# Nanobody mutants against a Bacillus Atg14 domain-containing protein

Target sequence: MIDVHCDSCSNPFYIRLQEQSHVKGVIETFFVCPHCGKRTTAAVTNHEVRKKIDELKTLRLEIGRADSEKEIDILRLKVDKLKAEIDEKMTDLKQRYGKR

Starting nanobody, numbered sequentially rather than by an antibody scheme: EVQLVESGGGLVQAGGSLGLSCSASGLTSSFNTMGWYRQAPGKQREFVARILFGGLRAYADTVKGRFTISRDNAKNTVYLQMNSLKPEDTAVYYCSSLDMFGDEYWGQGTLVTVSS

Modelled complex:
């Protein structure tokens, strides 16, 4: 197990991830410092984000089966674009549903 | 193209201090963990320090209390402040990044030599 140091109180603890469901299929993953009670949001997803993560997995399988450098380059660009879309949407969700 | 470039390595006397930095470019995700590993001659690469999502920090037992990891997200830079250095801290120090999609990136390394 890896202990971490809390951003707020600096005490060491082990992360225990918890989930909270919000409206509209939004799932927040978070942990709580047992010493000071600070809640930290690790990730927030919704149905759209989870679907895009599945699409990313499919693209990576397609790269593994591709036979031409041109096809691989096209698929890698799609992977990079999709990663950026997921990041943008998760950042927005974290801001709306996650507390700091 | 993702690139991690370490700097700040050098020669320092035991008991001294040295600050390392790692500049990241081309990262496509802000949901990543960045950290430092080191490899001494003839030994396996070992974990030194990691700064996780949310700003949490983790350290190897051998460096706790002496080393501090920090991060400047605006500059995509991670730092390792090394104090009270010992000869056994001599190693090539590698910067690493692991994003939420499982993509892992490594720097070329910077040599730290601690003389007795």
């Amino acid at each position: 197990m890896i202990d971490v140091h809390c951003d707020s109180c600096s005490n060491p603890f082990y992360i225990r991830l918890q989930e909270q469901s919000h409206v509209k299929g939004v799932i927040e993953t978070f942990f709580v410092c047992p010493h000071c009670g600070k809640r930290t949001t690790a990730a927030v997803t919704n149905h759209e984000v989870r679907k895009k993560i599945d699409e990313l997995k499919t693209l990576r399988l397609e790269i593994g089966r591709a036979d031409s450098e041109k096809e691989i380059d096209i698929l890698r660009l799609k992977v990079d674009k999709l990663k950026a879309e997921i990041d943008e949407k998760m950042t927005d969700l974290k801001q709306r549903y996650g507390k700091r | 193209e993702v690139q991690l470039v370490e700097s700040g390595g050098g020669l320092v006397q035991a008991g001294g201090s040295l600050g390392l930095s790692c500049s990241a470019s081309g990262l496509t995700s802000s949901f990543n963990t960045m950290g430092w590993y080191r490899q001494a001659p003839g030994k396996q690469r070992e974990f030194v320090a990691r700064i996780l999502f949310g700003g949490l920090r983790a350290y190897a037992d051998t460096v706790k209390g002496r080393f501090t990891i920090s991060r400047d997200n605006a500059k995509n830079t991670v730092y390792l402040q090394m104090n009270s250095l010992k000869p056994e801290d001599t190693a090539v120090y590698y910067c690493s990044s692991l994003d939420m999609f499982g993509d892992e990136y490594w720097g070329q390394g910077t040599l730290v030599t601690v003389s007795s």

Every structure and binding outcome here is computed, not measured.

## p.Ala58Tyr

Binder Ala58, in CDR2, grazes target Ile2, Asp3 and Val4. With p.Ala58Tyr, the predicted hold on the target loosens. No reliable pose emerges, perhaps because the ring lacks room. The starting design remains the current lead.

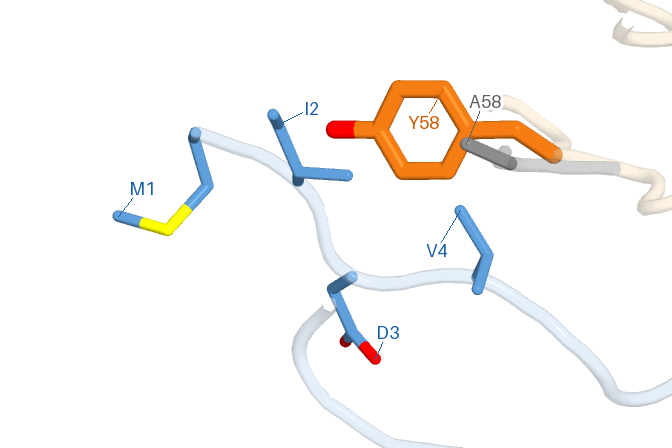
p.Ala58Tyr beside target Met1, Ile2, Asp3 and Val4, with the old side chain gray, the new one orange and target residues blue. Dashes in these pictures mark polar contacts in a single prediction; a bond that most other predictions lack is treated as absent in the text.

## p.Phe101Ser

In CDR3, Phe101 rests against the target's helical Leu56, Lys83 and Ile86, while its backbone hydrogen-bonds to Arg60. Predicted affinity for this mutant goes down sharply, and it is dropped. Its placement is uncertain; serine probably leaves the greasy surface under the ring uncovered.

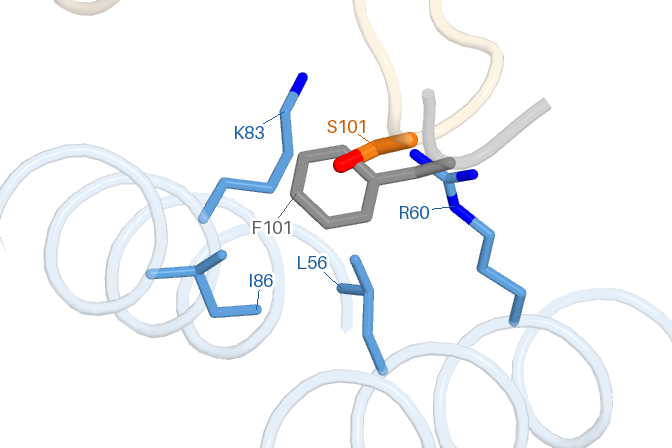
p.Phe101Ser with target Leu56, Arg60, Lys83 and Ile86.

## p.Gly54Pro

Gly54 of CDR2 lightly brushes target Asp7 and Thr40. Modelled affinity after p.Gly54Pro is improved, making this mutant the current lead. Proline only skims target Asp7, so contacts do not explain the gain. Its ring may restrain the loop in a shape suited to binding.

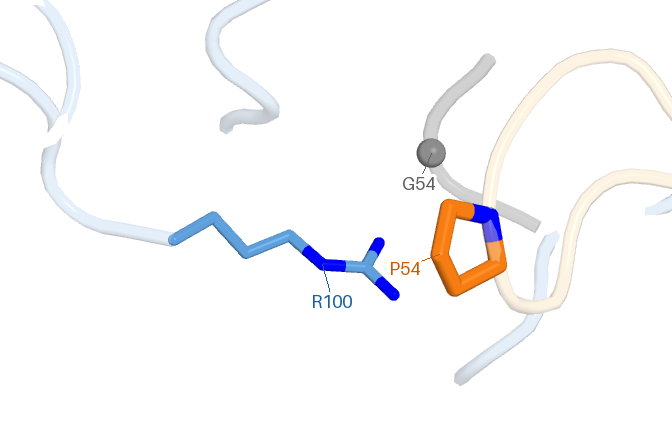
p.Gly54Pro near target Arg100, with the old binder laid onto the new pose.

## p.Ser29Arg, p.Phe31Ile and p.Asp99Arg

In CDR1, Ser29 grazes target Asp87, and Phe31 lies against the helix at Asp87, Met90 and Thr91. CDR3's Asp99 forms a salt bridge with target Lys83. The computed binding verdict is strongly unfavorable, so none is kept. There is no dependable pose. Arginine at 99 could repel target Lys83, but the mutations' effects cannot be separated.

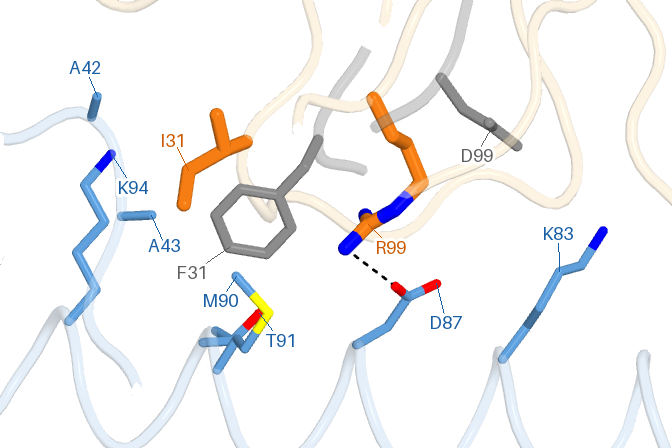
p.Phe31Ile and p.Asp99Arg with target Ala42, Ala43, Lys83, Asp87, Met90, Thr91 and Lys94.

## p.Phe31Thr

Here binder Phe31 alone changes, at its seat on target Asp87, Met90 and Thr91. The predicted affinity conferred by p.Phe31Thr trails that of the current lead, which stays. Threonine merely brushes target Lys94. Binder Ser30 loses its hydrogen bonds to target Asp87, while binder Tyr105 gains one to Lys83. Threonine seems too short to cover the helix.

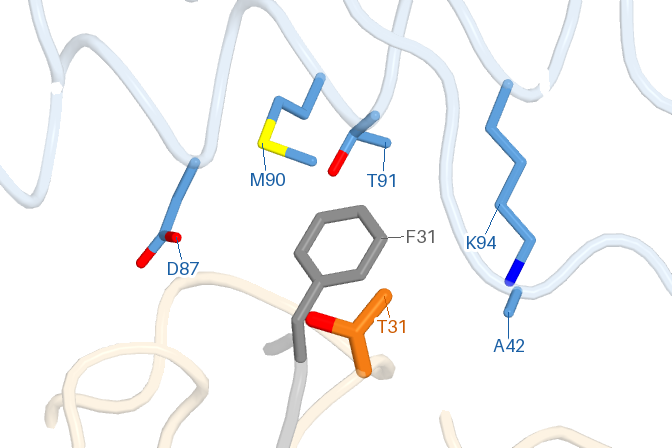
p.Phe31Thr with target Ala42, Asp87, Met90, Thr91 and Lys94.

## p.Phe31Arg

Arginine replaces the same CDR1 ring over target Asp87, Met90 and Thr91. This mutant is expected to bind about equally and is not adopted. Arg31 forms a salt bridge with target Asp87, hydrogen-bonds to its backbone and to Thr91, and leans on Met90. Binder Leu56 also meets target Asp7, and binder Tyr105 bonds to Lys83. A long side chain with a polar tip apparently compensates for the ring on this partly polar surface.

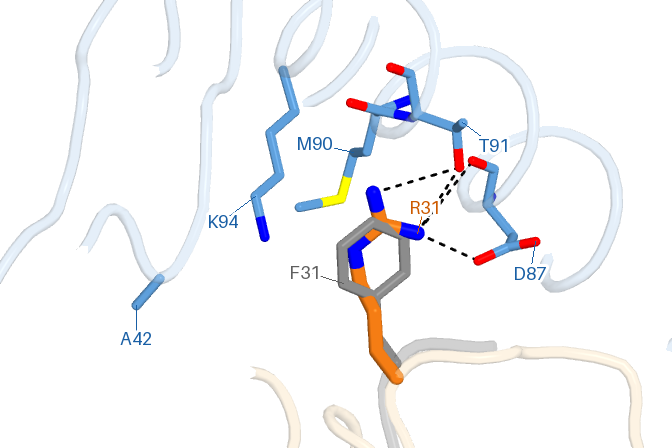
p.Phe31Arg with target Ala42, Asp87, Met90, Thr91 and Lys94.

## p.Gly55Asp, p.Tyr59Asp and p.Asp99Arg

In CDR2, Gly55 skims target His5 and Asp7, and Tyr59 skims His5. Binder Asp99 pairs with target Lys83. With these mutations, the modelled hold loosens greatly, and all are discarded. No trustworthy pose results. The recurring charge reversal at 99 is a suspect, though it is not isolated.

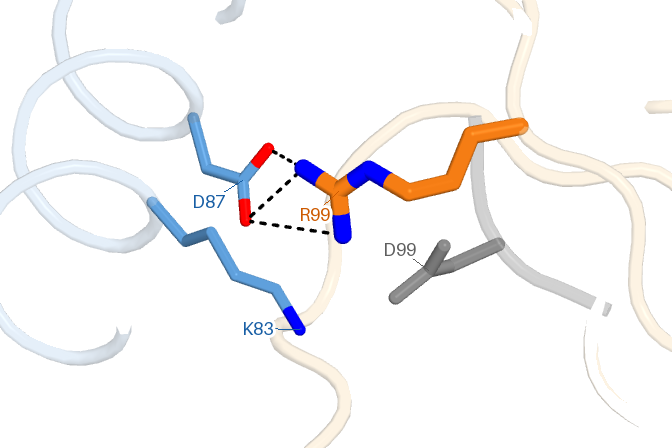
p.Asp99Arg with target Lys83 and Asp87.

## p.Phe31Leu

Binder Phe31, which covers target Asp87, Met90 and Thr91, becomes leucine. Predicted affinity goes down, and the current lead stands. Leucine only grazes target Asp87 and Lys94. Binder Ser30 loses its hydrogen bonds to target Asp87, although binder Gly55 gains a backbone bond with Asp7 and binder Tyr105 bonds to Lys83. Hydrophobicity alone seems insufficient without greater reach or a flat ring.

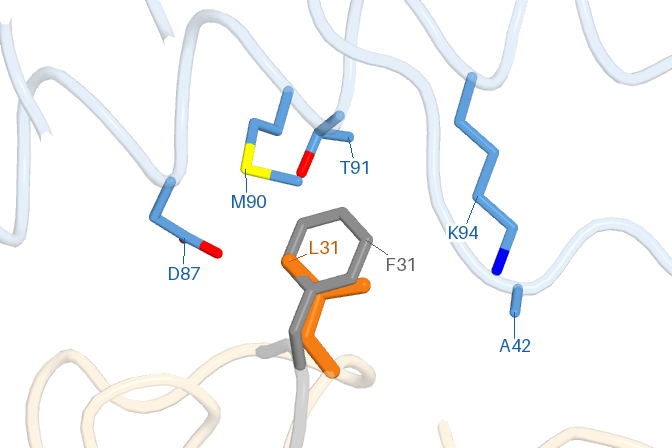
p.Phe31Leu with target Ala42, Asp87, Met90, Thr91 and Lys94.

## p.Leu52Tyr, p.Gly55Leu and p.Asp103Ser

In CDR2, Leu52 has glancing contact with target Val4 and Ile15, as Gly55 does with His5 and Asp7. CDR3's Asp103 forms salt bridges with target Arg60 and Lys83. Computed affinity after these mutations is greatly reduced, and none carries forward. The binder cannot be placed reliably; crowding in CDR2, the lost charge or both could be responsible.

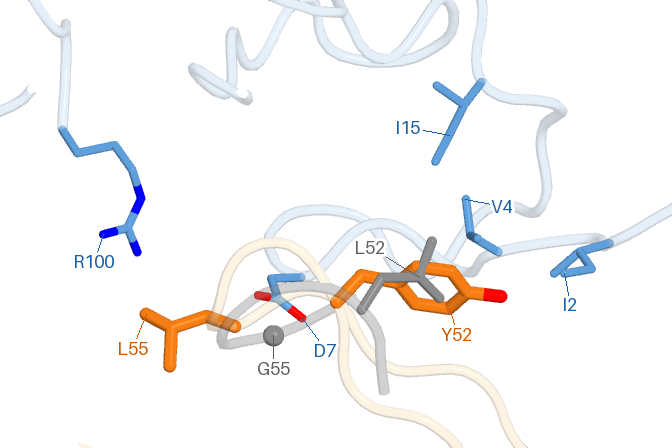
p.Gly55Leu and p.Leu52Tyr with target Ile2, Val4, Asp7, Ile15 and Arg100.

## p.Asp103Ser

This mutant changes only binder Asp103, the partner of target Arg60 and Lys83. The predicted verdict is strongly unfavorable, and it is set aside. Again there is no credible pose. Neutral serine cannot balance the neighboring positive charges, a loss that may suffice to explain the preceding result.

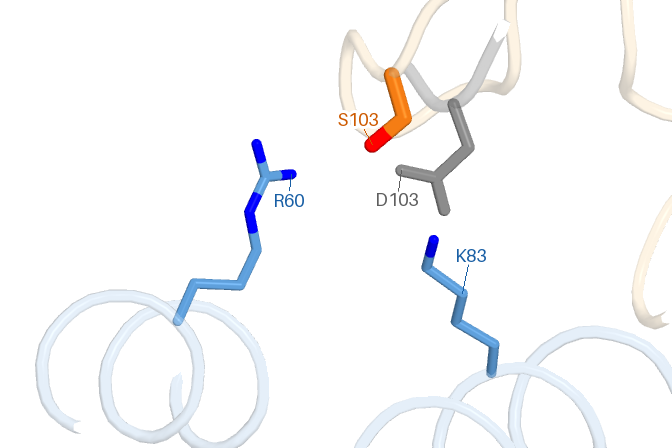
p.Asp103Ser with target Arg60 and Lys83.

## p.Ser30Lys

Ser30 of CDR1 hydrogen-bonds to target Asp87 through both backbone and side chain. The modelled affinity conferred by p.Ser30Lys roughly equals that of the current lead, which is retained. Lysine makes only passing contact with target Asp87 and Thr91, suggesting that the serine's bonds are dispensable.

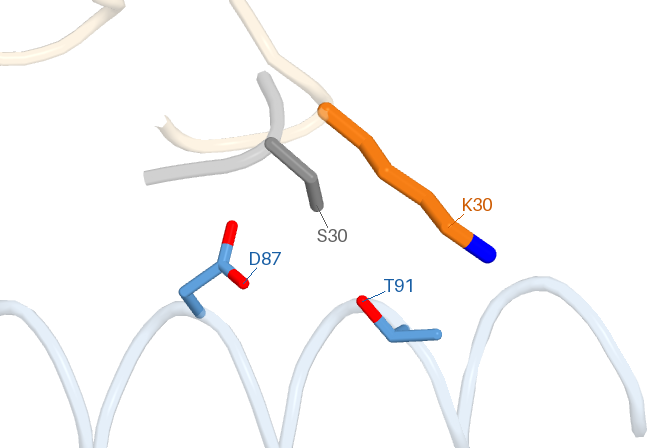
p.Ser30Lys with target Asp87 and Thr91.

## p.Phe53Ser

CDR2's Phe53 sits against the target's strand residues Phe31 and Ala42. The mutant is predicted to bind about equally, so the current lead is unchanged. Serine has no lasting target contact, which implies that this ring contributes little overall.

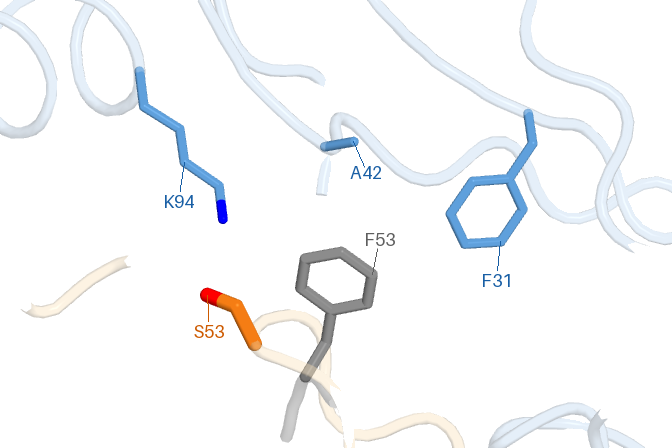
p.Phe53Ser with target Phe31, Ala42 and Lys94.

## p.Phe31Tyr, p.Thr33Ser and p.Gly55Asp

Binder Phe31 covers target Asp87, Met90 and Thr91, CDR1's Thr33 has no persistent contact, and Gly55 brushes target His5 and Asp7. With these mutations, the predicted hold tightens, and all three enter the current lead.

Tyr31 nestles against target Ala43, Met90 and Lys94 and hydrogen-bonds to the Met90 backbone. Ser33 stays uninvolved, while Asp55 sits near the like charge of target Asp7. Binder Met100 gains contact with target Asp87 and binder Tyr105 bonds to Lys83, but binder Ser30 loses its bonds to Asp87. Tyrosine spanning strand and helix is a plausible benefit, though no single mutation can be credited.

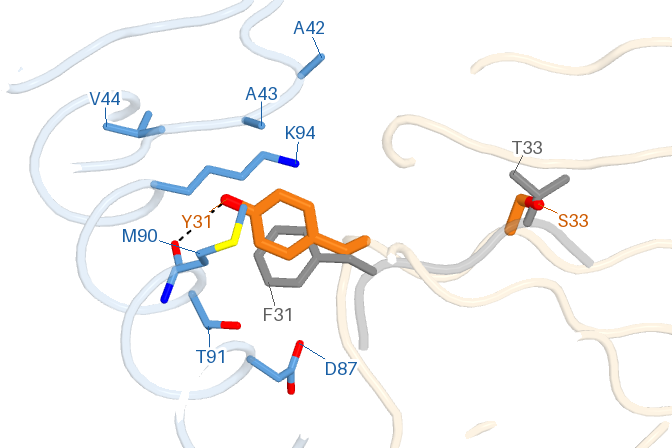
p.Phe31Tyr and p.Thr33Ser with target Ala42, Ala43, Val44, Asp87, Met90, Thr91 and Lys94.

## p.Phe101Ser in the Tyr31 background

Binder Phe101 still lies on target Leu56, Lys83 and Ile86, its backbone bonded to Arg60. Predicted affinity for the serine mutant falls steeply, so phenylalanine stays. No reliable pose is found, suggesting that the changes in CDR1 and CDR2 cannot make up for this hydrophobic anchor.

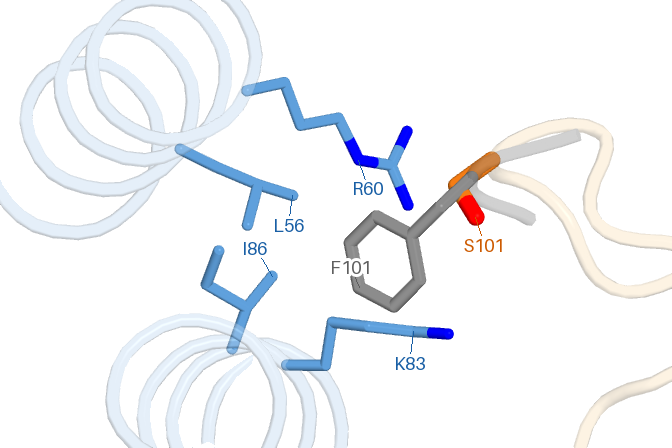
p.Phe101Ser with target Leu56, Arg60, Lys83 and Ile86, the mutant laid onto the earlier design's pose.

## p.Phe53Pro

Binder Phe53 now rests on target Ile15, Phe31 and Ala42. Computed affinity after p.Phe53Pro is improved, and this mutant becomes the current lead. Proline makes no sustained target contact itself. However, binder Asp55 trades its like-charge encounter with target Asp7 for a hydrogen bond from its backbone, and binder Ala58 and Tyr59 settle against target Val4 and His5, respectively. Since serine here is neutral, the gain probably comes from proline shaping the loop rather than from removing the aromatic ring.

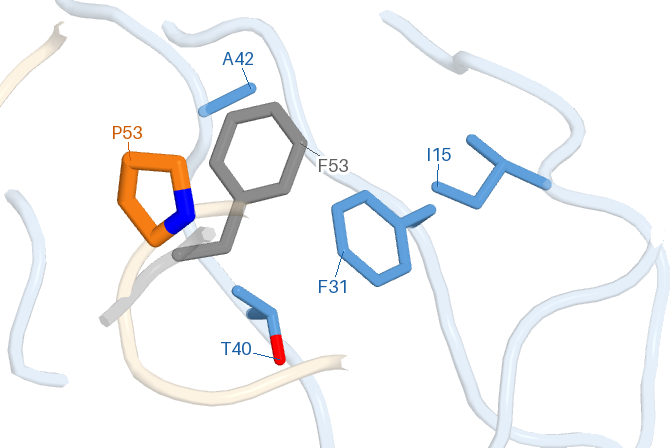
p.Phe53Pro with target Ile15, Phe31, Thr40 and Ala42.

## p.Ala58Val

Binder Ala58 now fits against target Ile2 and Val4. For p.Ala58Val, the modelled verdict is strongly unfavorable, and alanine is kept. Valine touches the same residues, but binder Tyr31 loses target Ala43 and binder Leu56 loses Asp7. These changes only partly explain so large a drop. Together with the tyrosine result, they suggest that extra bulk here unseats the binder.

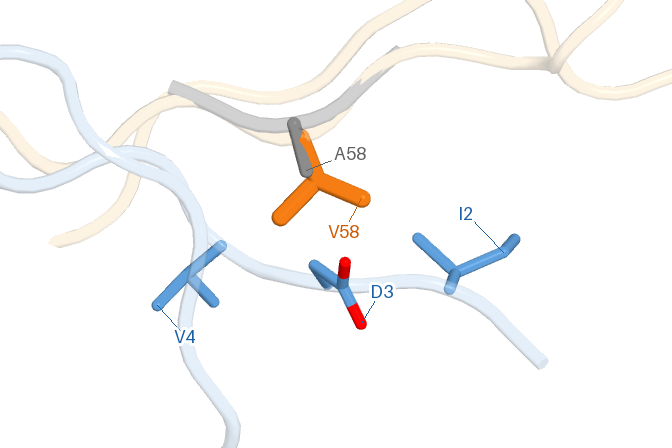
p.Ala58Val with target Ile2, Asp3 and Val4.

## p.Leu27Val, p.Ser30Ile and p.Tyr31Met

Within CDR1, Leu27 leans on target Asp80, Ser30 grazes Thr91, and Tyr31 contacts Ala43, Met90 and Lys94 while bonding to the Met90 backbone. The predicted affinity conferred by these mutations falls far behind that of the current lead, and none is retained. Val27 loses steady contact, Ile30 meets target Lys94, and Met31 lies on Ala42 and Ala43. Binder Leu56 and Met100 lose target Asp7 and Asp87, respectively. A weaker grip on the helix may be responsible, but the blame cannot be apportioned.

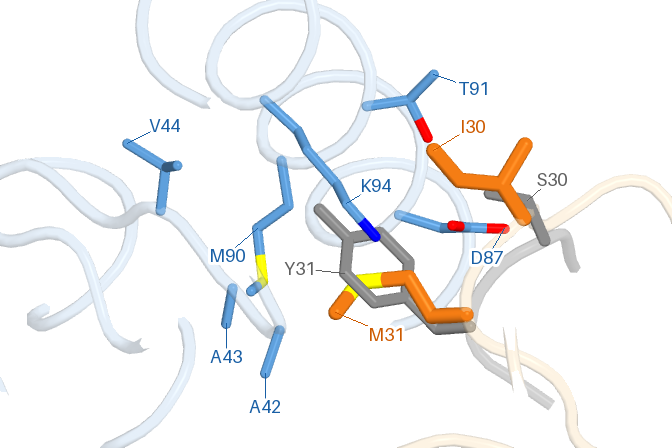
p.Tyr31Met and p.Ser30Ile with target Ala42, Ala43, Val44, Asp87, Met90, Thr91 and Lys94.

## p.Arg57Lys

CDR2's Arg57 pairs with target His5 through a hydrogen bond between their backbones. The lysine mutant is expected to bind about equally and is not taken forward. The bond survives, although binder Tyr59 loses its contact with target His5. The swap is probably tolerated because the main chain does the work.

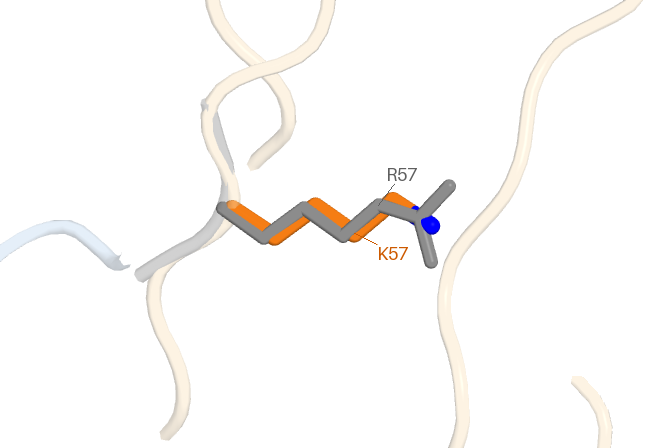
p.Arg57Lys, with no target residue close enough to be drawn.

## What the predictions favor for this target

The best design carries p.Phe31Tyr, p.Thr33Ser, p.Phe53Pro, p.Gly54Pro and p.Gly55Asp. It is predicted to bind far better than the starting nanobody, with moderate confidence in the modelled interface.

Final sequence: EVQLVESGGGLVQAGGSLGLSCSASGLTSSYNSMGWYRQAPGKQREFVARILPPDLRAYADTVKGRFTISRDNAKNTVYLQMNSLKPEDTAVYYCSSLDMFGDEYWGQGTLVTVSS

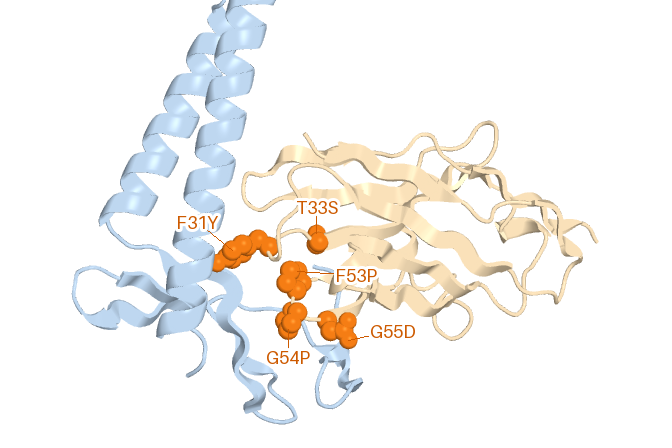
The whole final complex, with the target pale blue, the binder pale orange and side chains that differ from the start as orange spheres.

On the target's helices, the predictions favor a large hydrophobic side chain at binder 101, covering target Leu56, Lys83 and Ile86, and an acid at binder 103, facing Arg60 and Lys83. Binder Asp99 also pairs with Lys83 and looks worth keeping, though it is never changed alone. Binder 31 suits an aromatic ring, such as the tyrosine spanning target Ala43, Met90 and Lys94, with arginine about matching phenylalanine.

Along the target's strands, the predictions favor prolines at binder 53 and 54, a small alanine at 58, and backbone pairing between 57 and target His5. Binder Leu56, untested by mutation, lies against target Val4, Asp7, Phe13 and Phe31.

The predictions disfavor serine at binder 101 or 103, threonine or leucine at 31, added bulk at 58 and, less certainly, a positive charge at 99.